# Refining a minibinder against a bacterial DNA repair methyltransferase

The starting design is a 70-residue minibinder that lays three helices against a bacterial methylated-DNA--protein-cysteine methyltransferase.

Target sequence: MLDSNLFYRNVFTLIGNLLLVSDGDSLIEIRFDNEGNITNSDIPILVETEKQLKQYFAGERRTFDIPLKPIGTNFQLSVWNELKIIPYGETISYQQLAERVGDKKKSRAVGNANGKNPIPIIIPCHRVIRKSGDLGGFGGGIKIKRKLLELEQKLSSRIVTDK

Starting binder: MSIYRELLEGETPEEIIEILIRMLSNSQSSYRRAKERNGKLSPEDLRFYRSEFRQYTEALEEVFDELLRQ

Predicted starting complex, target first:
Amino acid sequence: MLDSNLFYRNVFTLIGNLLLVSDGDSLIEIRFDNEGNITNSDIPILVETEKQLKQYFAGERRTFDIPLKPIGTNFQLSVWNELKIIPYGETISYQQLAERVGDKKKSRAVGNANGKNPIPIIIPCHRVIRKSGDLGGFGGGIKIKRKLLELEQKLSSRIVTDK
Amino acid sequence: MSIYRELLEGETPEEIIEILIRMLSNSQSSYRRAKERNGKLSPEDLRFYRSEFRQYTEALEEVFDELLRQ
Repeated sequence: MLDSNLFYRNVFTLIGNLLLVSDGDSLIEIRFDNEGNITNSDIPILVETEKQLKQYFAGERRTFDIPLKPIGTNFQLSVWNELKIIPYGETISYQQLAERVGDKKKSRAVGNANGKNPIPIIIPCHRVIRKSGDLGGFGGGIKIKRKLLELEQKLSSRIVTDK
Repeated sequence: MSIYRELLEGETPEEIIEILIRMLSNSQSSYRRAKERNGKLSPEDLRFYRSEFRQYTEALEEVFDELLRQ
């Protein structure tokens, strides 16, 4: 379950516990796991990721500046890279994401890759919904996806004053 | 209504209090460890923690006000 070559840190947020995982230099995963029995690592990247996530939930940060190293197929990586471009407080459809990846006929495959995003929130897979407005799927569950979208909608109209 | 109260809609008031207290406790722990690492917090760090504590305590006040109205 835990890899001794990786670094772990639990961060408790309004959407529950987030388990941050780093190889020492880059953030590789955010899990929606239970805390478990771990000793939190204080390595700089995990401490900084916690700070930026807390700023995001507080409405004080809209973009992240964290070195990321998501692991996946070339197709998955292309999808996740397109996700990074979706602005805070905005959404696109699965079909639009497929078009951006270069093949509008791959909406189902794009949806699958979106759901397998290893670094949710920072790679904003929650910003992809169905054209109907239905939320579709989310790796951490629909309840968390709804909360993230509601947070961004409510806070997108506010002036960011503390940063 | 604070953003935290709105985003925790669907939980009971008692559950929301527990969540907010855990968020406060997590933030207090981070504050303490940052002081241990650096000795002295920068103005930026102080504003960060002030904002966290303010927002959680405002949400807690709202939940208690709801309970007092019942």

The binder's first helix lies against target L14, E150, L151 and K154. Its second runs from target F12 toward E50, V47 and D42, and its third meets target K51, K54, Q55, A58 and E60.

All structures and effects here come from computed predictions of the interface, not from measurement. Each candidate is built on, and compared with, the best design so far, the incumbent.

## E6R/S30D

Which way does predicted affinity move with E6R/S30D? Downward, so both substitutions are dropped.

Binder E6, in helix 1, forms a salt bridge with target K154, and S30, in helix 2, hydrogen bonds to target E50. The candidate cannot be placed reliably. Each substitution could bring like charges together, but their effects are not separated.

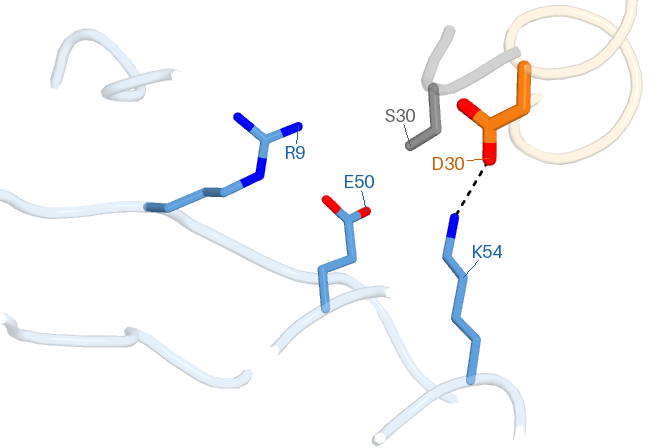
S30D beside target R9, E50 and K54, with the old side chain gray, the new one orange and target residues blue. The close-ups each come from a single predicted structure, whose polar contacts are dashed; only those that persist from model to model count as bonds in the text.

## I3E

Does I3E help, hurt or make no difference? It hurts predicted binding, and the starting design stays.

I3, in helix 1, rests against target K154, whereas the glutamate version has no dependable pose. Although glutamate could pair with lysine, this spot seems to prefer a nonpolar side chain.

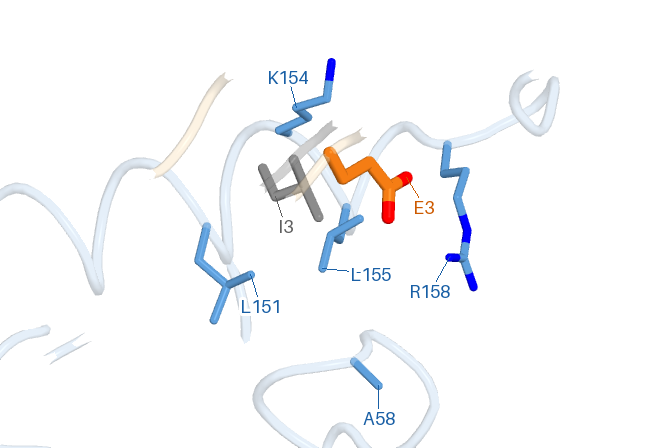
I3E near target A58, L151, K154, L155 and R158.

## S30E/R33Y

Is S30E/R33Y predicted to bind more tightly than the incumbent? No, more weakly, and it is set aside.

In helix 2, R33 sits near the like-charged target R9 but forms a salt bridge with target D42. Tyrosine gives up that pairing, while E30 may repel target E50. Without a trustworthy pose, either explanation remains an inference.

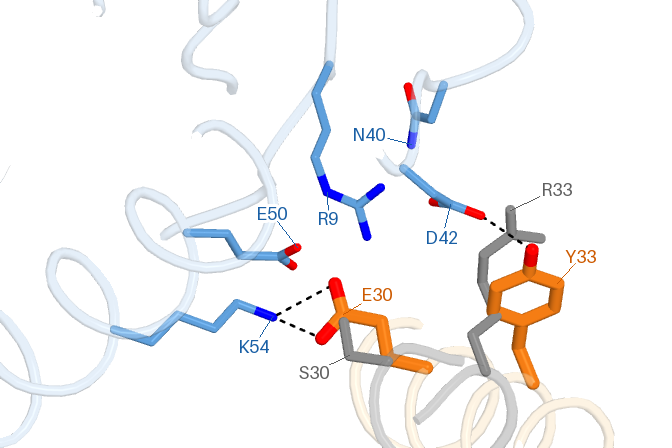
S30E/R33Y with target R9, D42, E50 and K54.

## A34Q

Does A34Q improve predicted binding? Yes, greatly, and it becomes the incumbent.

Neither alanine nor glutamine holds a steady target contact from this helix 2 position. Elsewhere, binder E9 gains a salt bridge with target K154, and binder S27 a hydrogen bond to target K54. The benefit may be indirect, since local contacts do not explain it.

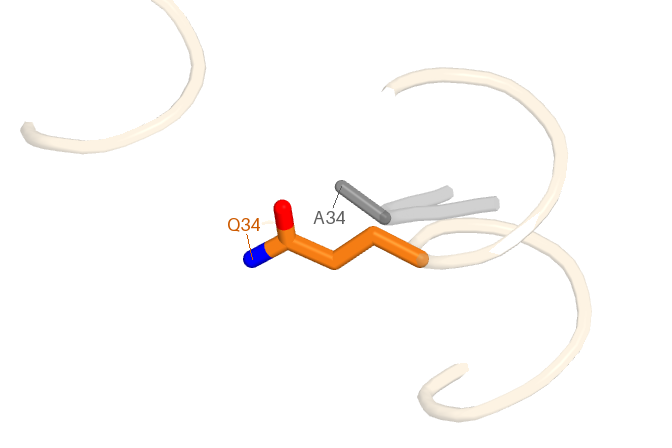
A34Q, with no target residue close enough to draw.

## Y4L

What happens to computed affinity with Y4L? It holds about steady, so tyrosine stays.

Y4, in helix 1, touches target L14 and A58, while leucine reaches only L14. Binder Q55 picks up contact with A58 but loses its hydrogen bond to target E60, and binder E9 loses its salt bridge. The aromatic ring appears dispensable.

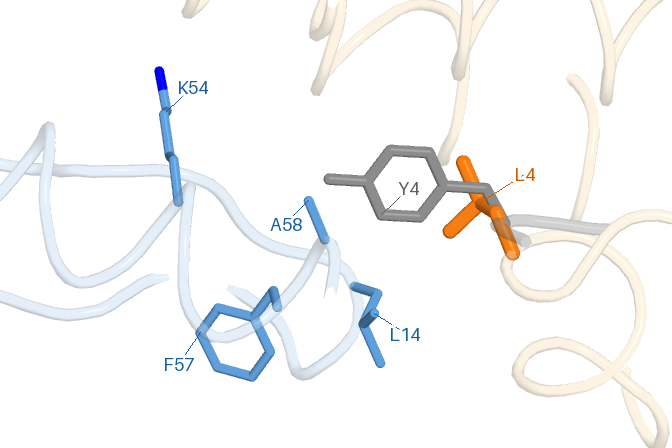
Y4L beside target L14, F57 and A58.

## E6D

Where does E6D take predicted affinity? Sharply downward, and the incumbent stands.

E6 now makes a backbone hydrogen bond with target K154 and a salt bridge with target R158. With aspartate, no reliable pose emerges. The charge is unchanged, so shorter reach or aspartate's poorer fit to helices may be responsible.

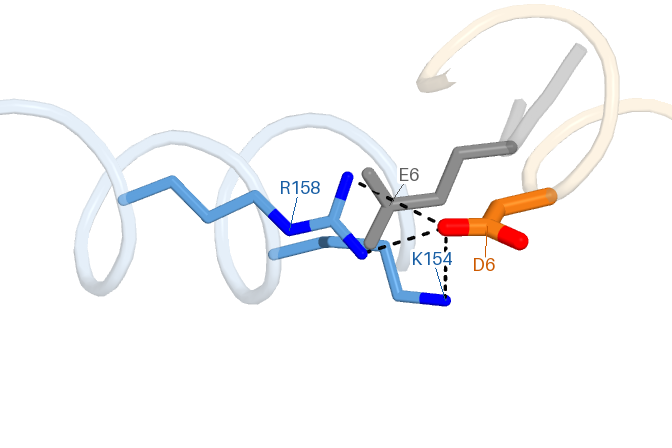
E6D near target K154 and R158.

## I3V/I19H

How would you rate I3V/I19H: helpful, harmful or neutral? Helpful to modelled binding, and both are carried forward.

Position 3 exchanges target R158 for A58 while staying against L155. In helix 2, I19 only grazes target F12 and L14, whereas histidine leans on F12 and hydrogen bonds to the backbone of T13 and L14. These gains may outweigh the polar contacts lost by binder E6, E9 and E11, though neither substitution can claim sole credit.

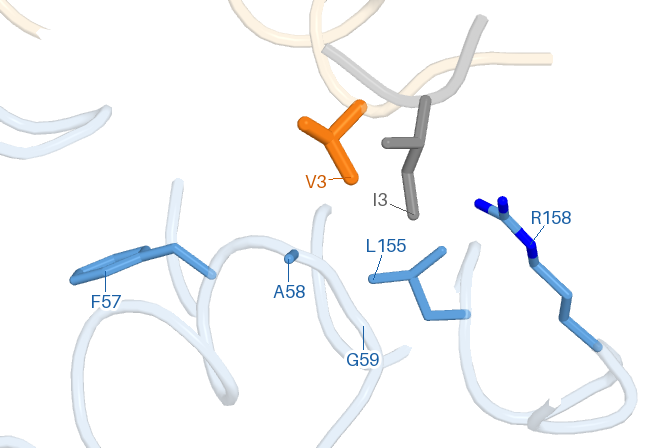
I3V among target F57, A58, L155 and R158.

## R5E/E9Y/H19I/R37N

Should we expect tighter binding from R5E/E9Y/H19I/R37N? No, the prediction is far weaker, and the set is rejected.

In the incumbent, R5 in helix 1 has no steady partner, loop residue E9 lies near the like-charged target E150, and R37 in helix 2 touches target D42. Isoleucine cannot reproduce the side-chain hydrogen bonding of H19, but with four substitutions and no dependable pose, the cause stays open.

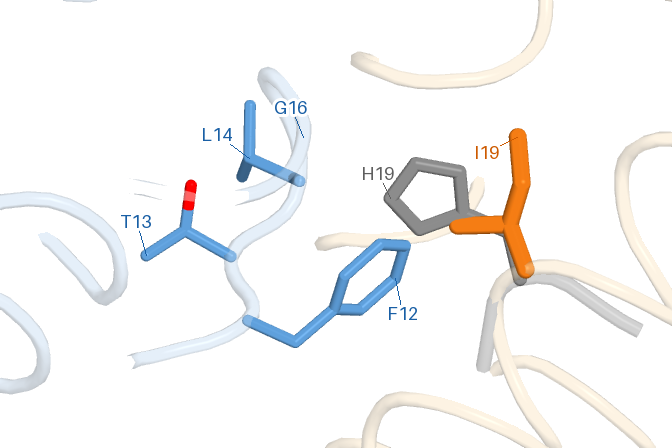
H19I beside target F12, T13 and L14.

## N26Q/S30R

Is N26Q/S30R an improvement? No, it is a large regression in predicted binding and is discarded.

In helix 2, glutamine preserves the contacts of N26 with target V11, F12 and K54. R30 even forms a salt bridge with target E50, but it also approaches the positive target K54, which loses its hydrogen bond with binder S27. Crowding or repulsion there may cost more than the new bridge provides.

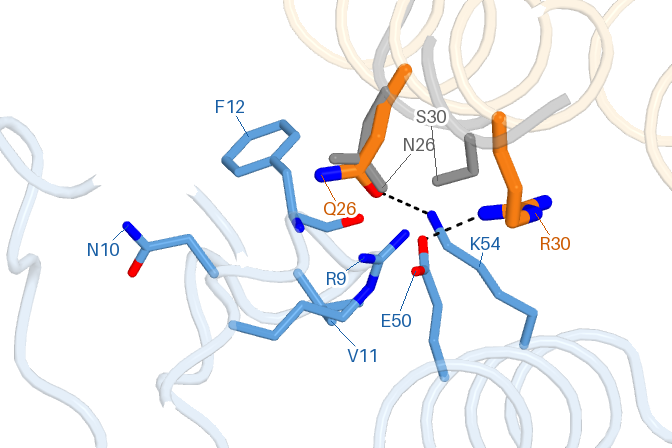
N26Q/S30R with target V11, F12, E50 and K54.

## F48D

What does F48D do to modelled affinity? It falls steeply, so phenylalanine remains.

From helix 3, F48 lies across target K51, K54 and Q55. Aspartate might seem a natural partner for lysines, yet the candidate cannot be positioned with confidence. Lysines also have long hydrocarbon stems, which a broad ring probably covers much better.

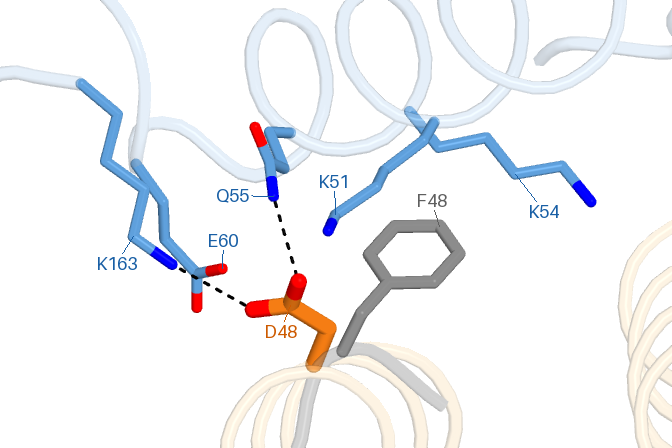
F48D against target K51, K54, Q55 and E60.

## E6I

In which direction does E6I move predicted affinity? Upward, giving a new incumbent.

By now E6 only brushes target K154. Isoleucine nestles among target K147, E150, L151 and K154, and neighbors in helix 1 gain contacts while helix 2 loses some. Nonpolar bulk seems to serve better here than charge, which also fits aspartate's poor showing.

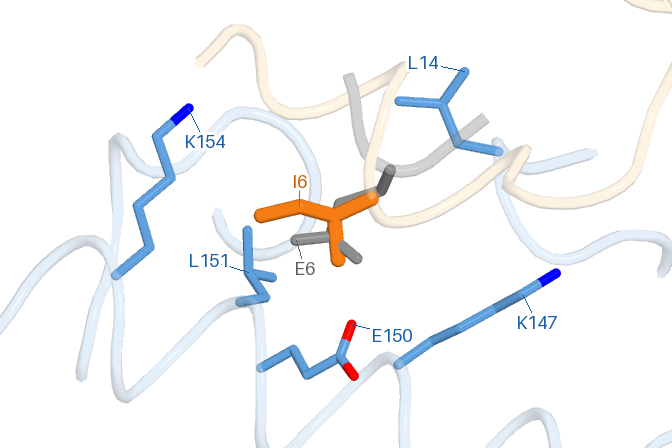
E6I among target K147, E150, L151 and K154.

## L8D/E9Y/R22W/Y56M

Does L8D/E9Y/R22W/Y56M help, hurt or leave things alone? It badly hurts predicted binding, and none of it is kept.

Beforehand, L8 in helix 1 touches target L14, E9 pairs with target R146, R22 in helix 2 rests on target F12, and Y56 in helix 3 skims target L14. The candidate has no reliable pose. Putting aspartate against a leucine is a plausible liability, but it is not tested alone.

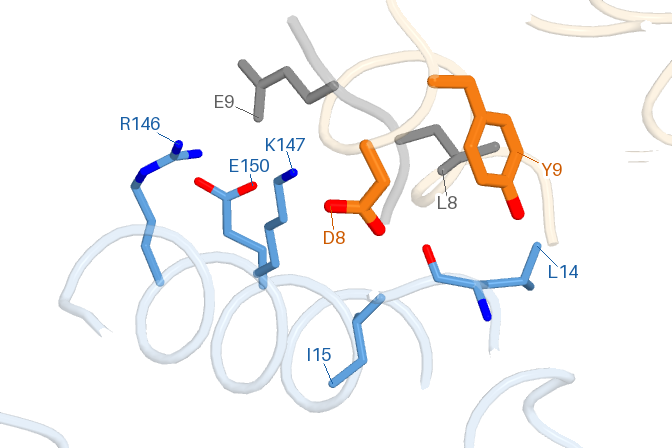
E9Y and L8D laid onto the earlier design's pose, near target L14, R146, K147 and E150.

## H19I/M23A/R37I/D65E

Does H19I/M23A/R37I/D65E bind more tightly in the model? Yes, and all four are adopted.

I19 gives up a hydrogen bond to target T13 but stays against F12 and L14. In the same helix, A23 keeps target F12 while releasing T13, and I37 touches target D42 without the former salt bridge. Position 65, in helix 3, has no steady contact either way. Binder N26 and S27 gain hydrogen bonds to target K54, perhaps because helix 2 settles differently. H19I also appeared in a rejected set, so a group's result is no verdict on each member.

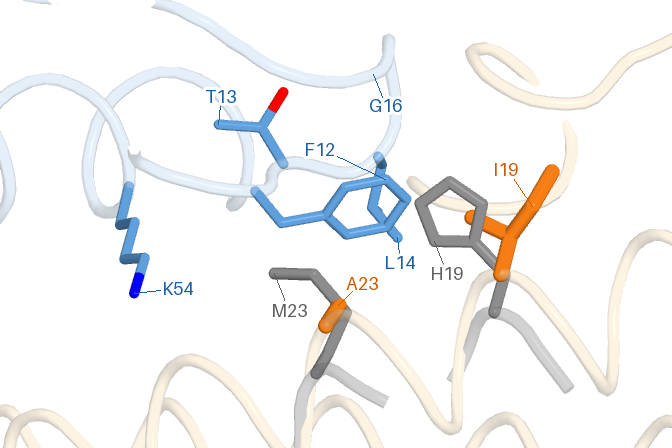
H19I/M23A beside target F12, T13, L14 and K54.

## N26W

Does N26W represent an improvement? No, predicted binding regresses, and asparagine stays.

N26 hydrogen bonds to target K54 and the backbone of target F12. Tryptophan spreads over target N10, V11 and F12 and bonds to E50, but both original bonds disappear, as does the one from binder S27 to target K54. The small polar network appears to be worth more than added bulk.

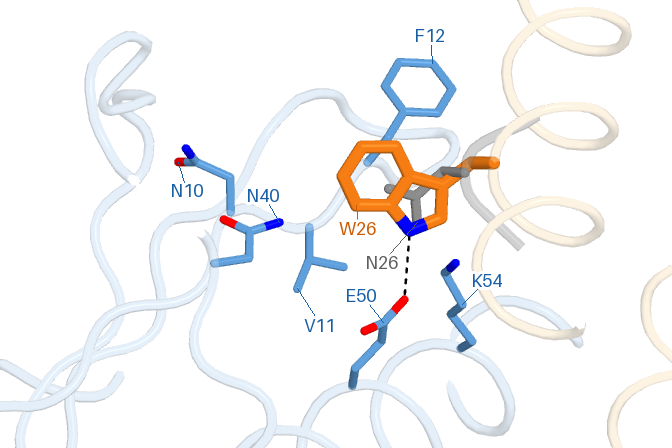
N26W with target N10, V11, F12, E50 and K54.

## M1D/Q55L

What happens to predicted affinity when M1D/Q55L is introduced? It rises, and the pair is retained.

At the binder's tip, M1 scarcely reaches target K154 and R158, and aspartate has no steady contact. In helix 3, leucine rests on target A58 as glutamine does, while binder V3 regains target L151. Leucine may be the better match for alanine's methyl group, though its share is not isolated.

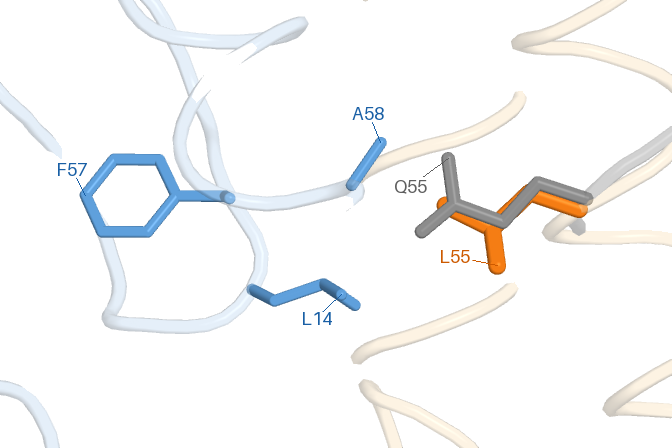
Q55L near target L14, F57 and A58.

## E11L

Which way does computed affinity go with E11L? Essentially nowhere, so the incumbent is unchanged.

Loop residue E11 forms a salt bridge with target K143, and leucine finds no lasting contact. That bridge apparently adds little, as is common for charge pairs exposed to water.

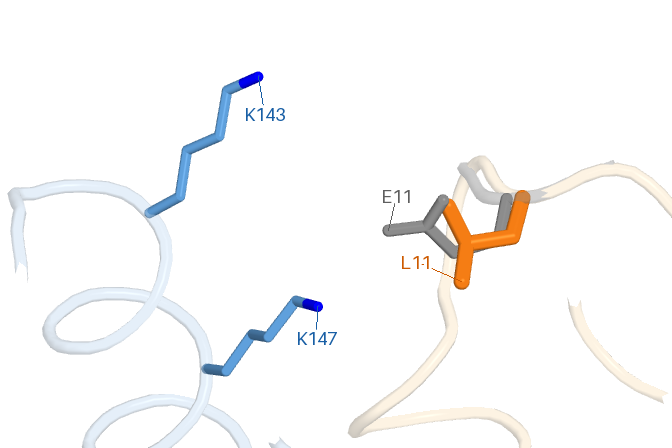
E11L near target K143 and K147.

## The resulting design and what the target favors

The best design carries M1D/I3V/E6I/M23A/A34Q/R37I/Q55L/D65E, with position 19 back at isoleucine. Its interface is confidently modelled, and its predicted binding is far better than that of the start.

Final binder: DSVYRILLEGETPEEIIEILIRALSNSQSSYRRQKEINGKLSPEDLRFYRSEFRLYTEALEEVFEELLRQ

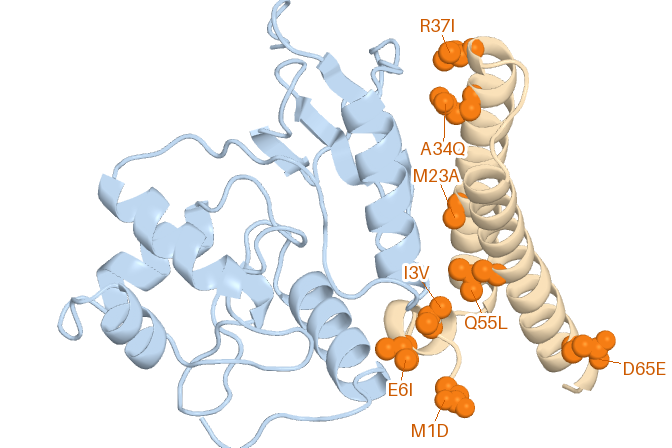
The final complex, with the target pale blue, the binder pale orange and side chains that differ from the start as orange spheres.

The predictions favor nonpolar side chains on helix 1, where binder V3, I6, L7 and L8 cover the patch around target L14, A58 and L151. On helix 3, they favor the ring of F48 across target K51, K54 and Q55, and accommodate leucine at 55 against target A58.

On helix 2, they favor small polar residues: N26, S27 and S30 together hydrogen bond to the target's F12 backbone, K54, E50 and R9, while R33 pairs with target D42. Glutamine at binder position 34 brings a large predicted gain and touches target V47 in the final model, although why it helps remains unclear.

The predictions disfavor glutamate at binder position 3, aspartate at 6 or 48, and tryptophan at 26. Charged residues at 30 also look risky, though they appear only alongside other substitutions. A lysine on this target is not in itself a reason to offer an acid, because the modelled interface often does better with nonpolar packing beside it.